# Design review: a helical minibinder against a Falkowbacteria Nudix protein

The starting design was a 72-residue, three-helix minibinder that lay across loops and neighbouring strands of a Nudix hydrolase domain-containing protein from Candidatus Falkowbacteria.

Target sequence: MKENLTKVAFVYLQKDNKVLLLQEGGQLALGLWCVPGGHVDEGESFEQAAIRETVEESGYQVSLEKIIYQSLISNTEYKGGPRDTKEVELVIFKGVIIGGELKIDDQALDLKWFTKEEATKLPLRWGLLKNLILNN

Starting binder: SSENEKVAGEIEELIEQIIRKFRERQAREGGGDPNHPDRIRARLRRFAKDAADNLEELEELRDALEGVLPQA

This is the structural model for those sequences.
């Protein structure tokens, strides 16, 4: 049933050969680094959620170029869904900054631009992020 | 228990180290919300309070906080 599926949307941002990552402050992923994003609200598209969450978590207004990752993953791998969620539909967009200024969200421990080399050495929230960073 | 209290003490020390490093970075780079480190401290202390009676959870929190600290 769809009630055990959570939908999430994230945005990969690259500027001057660096990737924007935030350090999670939530209990399940505490200290791990991830791209901006979060849950898709009722009545919201993946695209709308990705844009909304990115401005909330990074301060940047973005447009979306394309999907660069889309899969079902377990809630255990996701590290952030409601306890009764079995699977998470994870969509990651490649985005372009069109406005705003870098501003850390109250829930995050840190928000920084990293070179790809630096980023792949971080404790990343999901294993898939390393390949995503290297291939984009 | 005595072991829970010991790990909780280690967690408190880690929290203060994290907050000190965050404040030093803010001072060096300028800008940012001056109240953000205090909100982080409060949230981390809430996690520790919630885990106080569960040693495994305390140890997991300690390990996560050790990973947050920047390397020298």
């Amino acid at each position: 049933m769809k009630e055990n599926l959570t939908k999430v949307a994230f945005v990969y941002l690259q500027k001057d050969n660096k990737v924007l990552l935030l350090q999670e402050g939530g209990q399940l992923a505490l200290g791990l680094w991830c791209v901006p994003g979060g849950h898709v609200d009722e009545g919201e598209s993946f695209e709308q959620a990705a844009i909304r969450e990115t401005v909330e978590e990074s301060g940047y207004q973005v447009s979306l170029e394309k999907i660069i990752y889309q899969s079902l993953i377990s809630n255990t791998e996701y590290k952030g869904g409601p306890r009764d969620t079995k699977e998470v539909e994870l969509v990651i967009f490649k985005g372009v900054i069109i406005g705003g200024e870098l501003k850390i969200d109250d829930q995050a421990l840190d928000l920084k631009w990293f070179t790809k080399e630096e980023a792949t050495k971080l404790p990343l929230r999901w294993g898939l992020l390393k390949n995503l960073i290297l291939n984009n | 228990s005595s072991e829970n209290e010991k790990v909780a003490g280690e967690i408190e020390e880690l929290i203060e180290q994290i907050i000190r490093k965050f404040r030093e970075r803010q001072a060096r780079e300028g800008g940012g919300d001056p109240n953000h480190p205090d909100r982080i401290r409060a949230r981390l202390r809430r996690f520790a309070k919630d885990a106080a009676d569960n040693l495994e959870e305390l140890e997991e929190l300690r390990d996560a906080l050790e990973g947050v600290l920047p390397q020298a």

Helix 2 supplied most of the interface. At one end, its His36, Arg39 and Arg43 met the target's acidic loop around Asp106. At the other, its Phe47 rested on target Gly26, Gln27 and Leu30. Between them, binder Phe22, Ile40 and Val68 gathered around target Leu109, while binder Leu44 and Ala64 covered target Leu30.

All structures here were modelled, and every statement about binding is a prediction from the modelled interface rather than a measurement. Each variant was built on the running best and compared with it, and edits always name binder residues.

## The acidic loop

His36Arg gave a large predicted gain. Like the histidine, the arginine lay against target Ile104 and hydrogen-bonded to the backbone of target Ala108. It no longer packed against target Asp106, and binder Asp33 lost its close approach to that same acid. Less repulsion and more positive charge beside an acidic loop probably helped. The edit was carried forward.

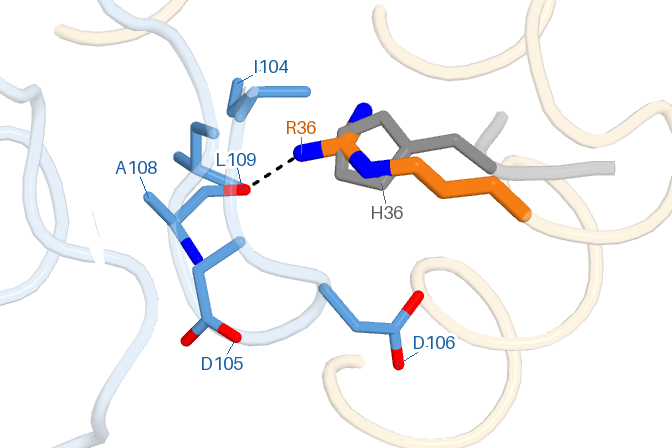
His36Arg beside target Ile104, Asp106 and Ala108, with the old side chain gray, the new one orange and target residues blue. Throughout, dashed lines are the polar contacts of just the one model drawn; the text follows the consensus of the predictions, so the two can differ.

## The leucine patch and its rim

Leu44Met with Leu61Gly produced a large predicted loss. Binder Leu44 had covered target Leu30, which binder Leu61 only grazed from helix 3, and the variant could not be placed reliably on the target. Glycine may have destabilized that helix, but the effects of the two edits could not be separated.

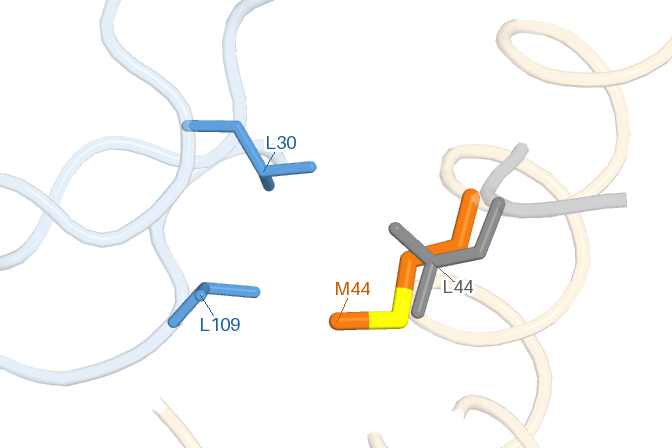
Leu44Met near target Leu30 and Leu109.

Phe22Trp, in helix 1, was expected to reduce affinity. The larger ring stayed on target Leu109 and reached target Asp110, but binder Ile40 lost contact with that leucine. The extra bulk may have crowded out a useful neighbour.

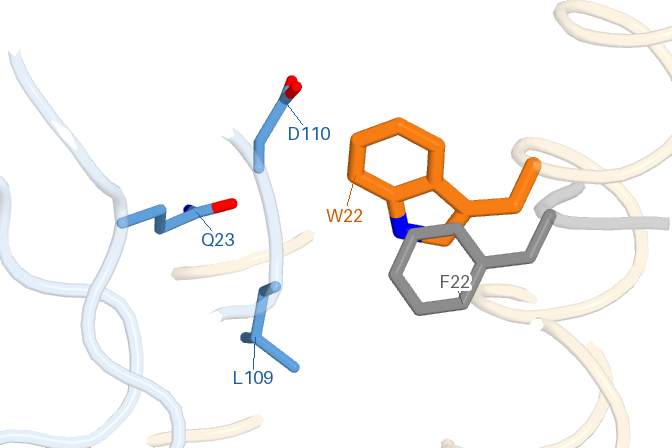
Phe22Trp with target Gln23, Leu109 and Asp110.

Phe47Ala brought a large predicted loss. Where the ring had spanned target Gly26, Gln27 and Leu30, alanine merely brushed Gln27, and binder Ile40 came away from target Leu109. A new hydrogen bond from binder Arg36 to the backbone of target Asp105 did not compensate. Glycines leave this target loop's backbone exposed, which probably suits a broad, flat ring.

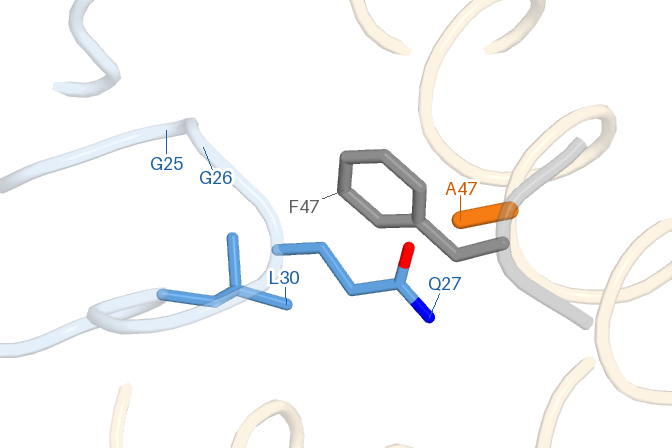
Phe47Ala facing target Gly25, Gly26, Gln27 and Leu30.

For Ile40Phe, the outcome was a predicted loss. Both side chains packed against target Leu109, so the contacts did not explain the difference.

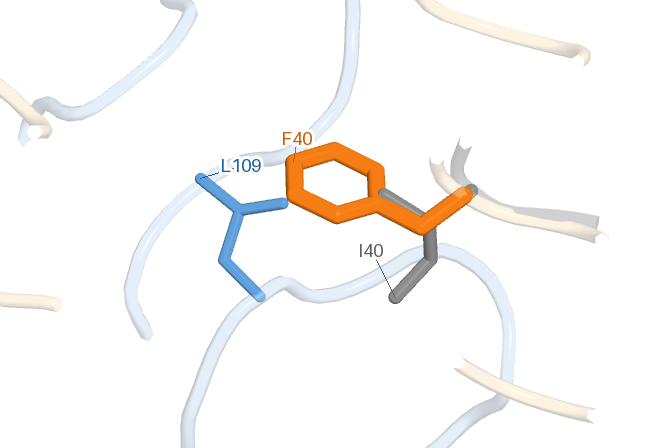
Ile40Phe beside target Leu109.

Leu44Phe was expected to enhance affinity. Leucine had reached only target Leu30, whereas phenylalanine bridged it and target Leu109, plausibly joining them in one buried nonpolar patch. Binder Arg36 also gained a salt bridge to target Asp106. This variant became the running best.

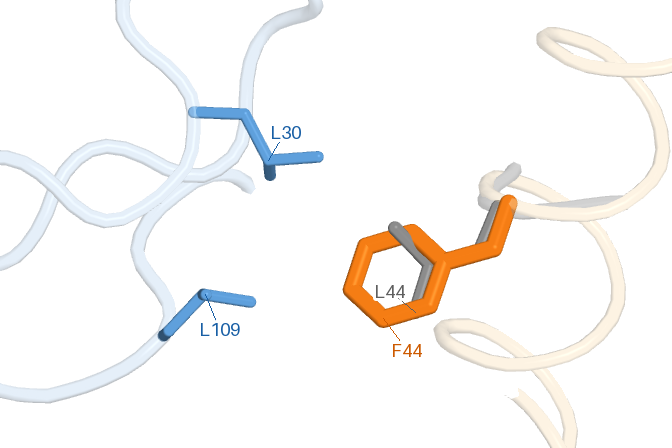
Leu44Phe with target Leu30 and Leu109.

Combining Phe44Ser and Glu57Lys led to a large predicted loss, and no dependable bound arrangement emerged. Binder Glu57, in helix 3, had made no lasting target contact. Replacing the ring over the target leucines with a small polar group was therefore the likelier cause, though the pairing left this unproven.

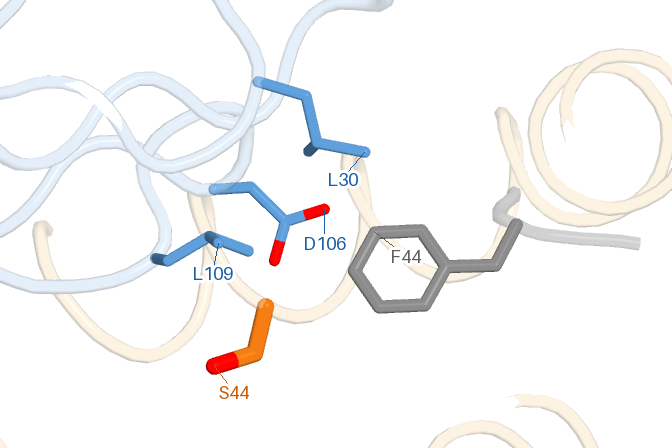
Phe44Ser near target Leu30, Asp106 and Leu109, with the variant laid onto the earlier design's pose.

## The glycine loop

A large predicted loss followed Phe47Gln. Glutamine hydrogen-bonded to the backbone of target Gly25 and still touched target Gln27, but gave up the ring's packing on target Gly26 and Leu30. Binder Ile40 also parted from target Leu109. The polar contact apparently could not replace broad coverage.

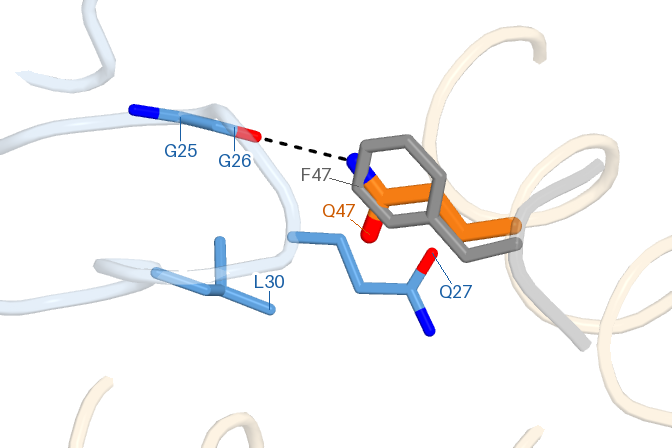
Phe47Gln beside target Gly25, Gly26, Gln27 and Leu30.

Arg25Lys together with Phe47Gln was expected to reduce affinity sharply. In helix 1, lysine preserved the salt bridge to target Asp110 and avoided the arginine's proximity to target Lys112, while glutamine behaved as before. At target Asp106, binder Arg39 gained packing and binder Arg36 lost its salt bridge, and binder Ile40 again left target Leu109. Since Phe47Gln alone had been so costly, the result said little about lysine.

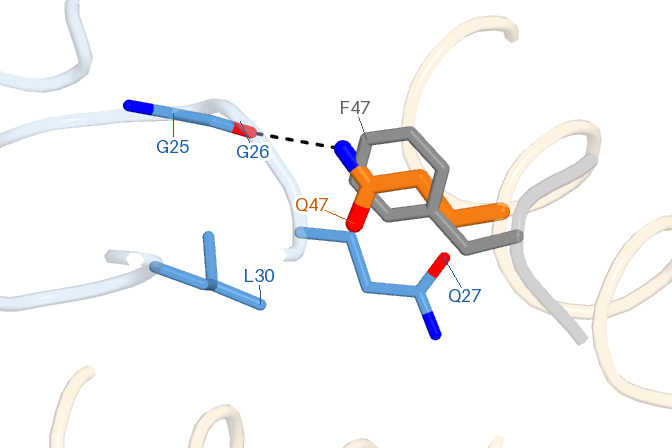
Phe47Gln in the paired variant, with target Gly25, Gly26, Gln27 and Leu30.

Phe47Gly resulted in a large predicted loss. Without a side chain, the position had no persistent contact with the target. Binder Arg36 lost its salt bridge to target Asp106, and binder Arg43 its hydrogen bond to the backbone of target Gly25, suggesting that helix 2 sat less securely.

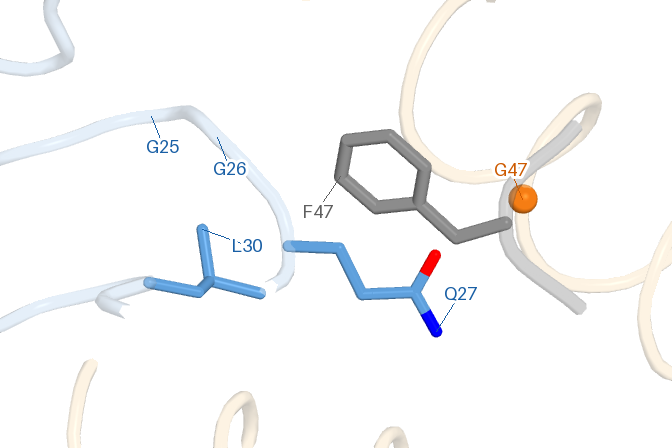
Phe47Gly opposite target Gly25, Gly26, Gln27 and Leu30.

## The flanking helices and the interface edge

Val7Leu left predicted affinity essentially unchanged. Neither side chain engaged the target steadily from this position early in helix 1, and valine was retained.

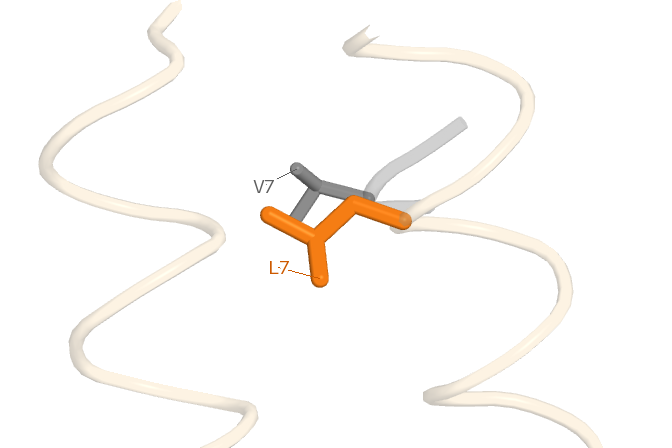
Val7Leu, with no target residue close enough to be drawn.

Phe47Tyr with Pro70Ala yielded a predicted gain. Tyrosine kept the ring's contacts with target Gly26, Gln27 and Leu30 and hydrogen-bonded to the backbone of target Gly25, while binder Arg43 lost its own bond there. Neither proline nor alanine at binder position 70 held a target contact, but alanine generally suits a helix better. New hydrogen bonds ran from binder Gln71 and Arg25 to the backbones of target Gly31 and Leu109, respectively. Either edit could have contributed, and both were carried forward.

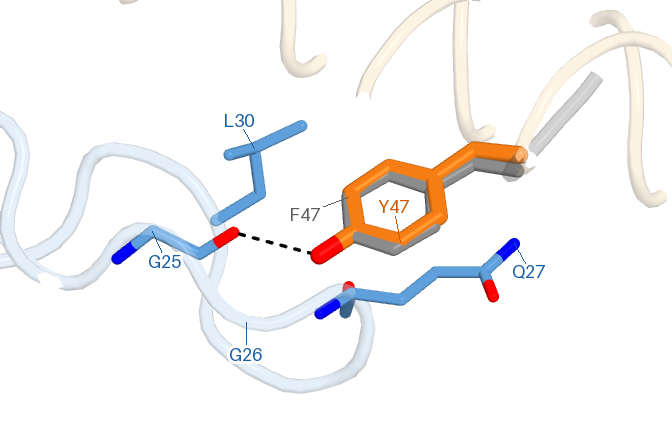
Phe47Tyr with target Gly25, Gly26, Gln27 and Leu30.

Ala64Phe, in helix 3, registered a predicted loss. The ring met target Leu30, as alanine had, without finding another partner. Binder Arg25 lost its hydrogen bond to target Leu109 and came near the like charge of target Lys112, so the bulk may have shifted how the binder sat.

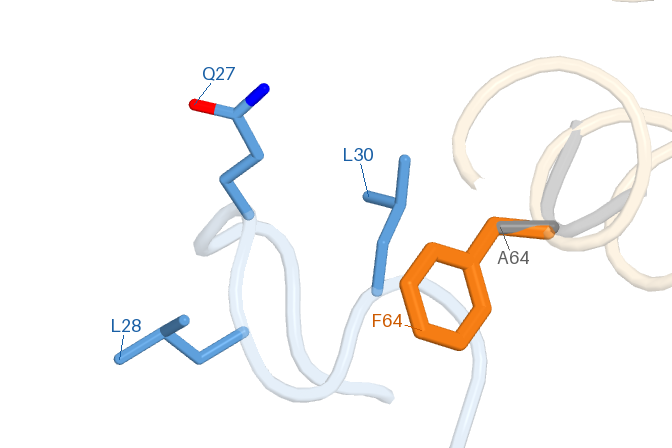
Ala64Phe near target Gln27, Leu28 and Leu30.

## The binding face of helix 2

Tyr47Asn was expected to reduce affinity. The short amide touched only target Gln27, giving up the contacts with target Gly25, Gly26 and Leu30. Binder Arg25 also lost its backbone hydrogen bond and binder Arg36 its salt bridge. Asparagine seemingly lacked the reach and surface to cover the loop.

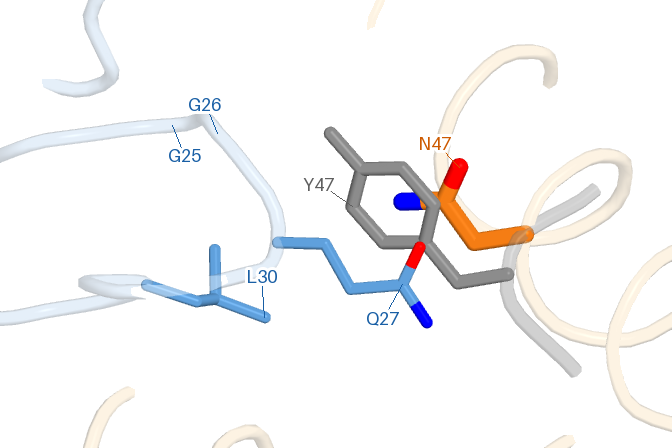
Tyr47Asn facing target Gly25, Gly26, Gln27 and Leu30.

With Arg25Leu and Tyr47Arg came a large predicted loss. Leucine forfeited both the salt bridge to target Asp110 and the hydrogen bond to target Leu109. The new arginine bonded to the backbones of target Gly26 and Gln27 and lay along target Gln27 and Leu30, but lacked tyrosine's packing on Gly26 and bond to Gly25. The cost could not be assigned to either edit alone.

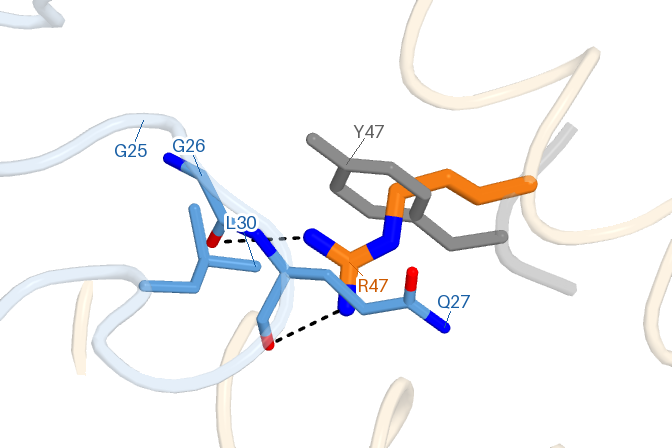
Tyr47Arg beside target Gly25, Gly26, Gln27 and Leu30.

Arg43Glu gave a predicted loss. Arginine had packed against target Gln107 and hydrogen-bonded to its backbone and side chain, whereas glutamate found no stable partner. The salt bridge from binder Arg36 to target Asp106 also disappeared. A shorter, negative side chain was probably ill suited to this acidic loop.

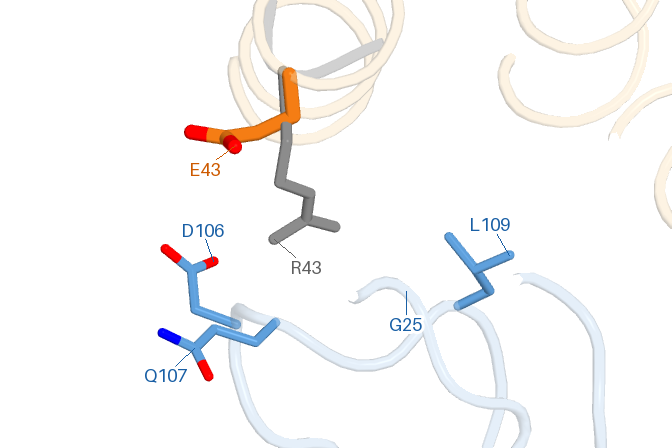
Arg43Glu with target Gly25, Asp106, Gln107 and Leu109.

Phe44Gln was expected to reduce affinity greatly. The ring had joined target Leu30 and Leu109, and with glutamine the binder had no well-defined placement. As a lone edit, it supported the inference that this position needed a nonpolar side chain.

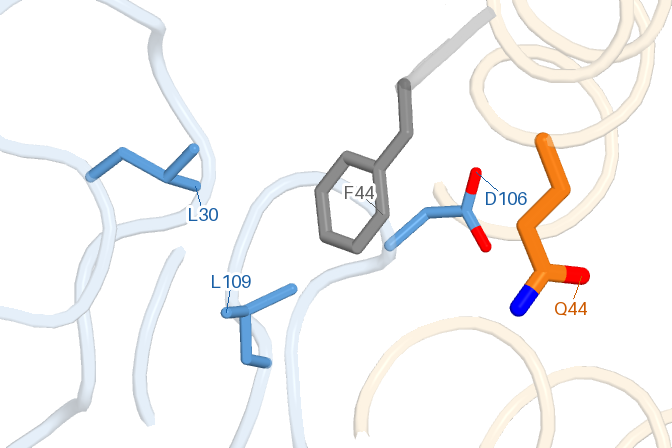
Phe44Gln near target Leu30, Asp106 and Leu109, with the variant laid onto the earlier design's pose.

## The whole interface

The best design overall carried His36Arg, Leu44Phe, Phe47Tyr and Pro70Ala. It showed a large predicted gain over the start, and its interface was modelled with confidence.

Final binder: SSENEKVAGEIEELIEQIIRKFRERQAREGGGDPNRPDRIRARFRRYAKDAADNLEELEELRDALEGVLAQA

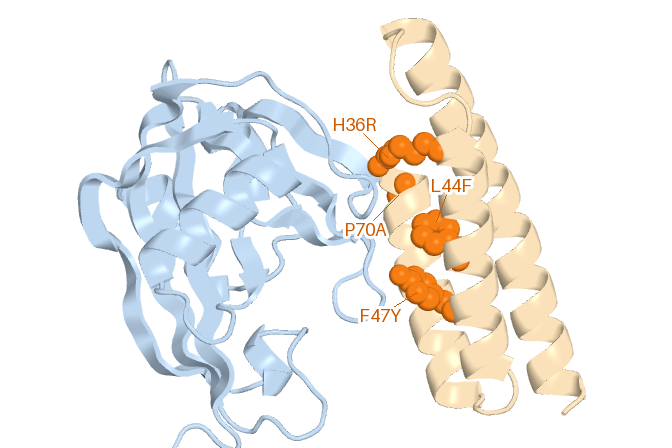
The final complex, with the target pale blue, the binder pale orange and side chains that differ from the start as orange spheres.

The predictions favored aromatic anchors on helix 2: phenylalanine at binder position 44 across target Leu30 and Leu109, and tyrosine or phenylalanine at position 47 against the glycine loop. They also favored positive side chains facing the target's acidic stretch, with binder Arg36 and Arg39 at target Asp106, binder Arg43 at target Gln107, and binder Arg25 at target Asp110. Among these arginines, only Arg36 and Arg43 were tested in isolation.

Around the anchors, the predictions preferred binder Phe22, Ile40 and Ala64 to the bulkier residues tried. They disfavored a negative charge at binder position 43, polar side chains at 44, and every nonaromatic replacement tried at 47, even those that hydrogen-bonded to the target's backbone.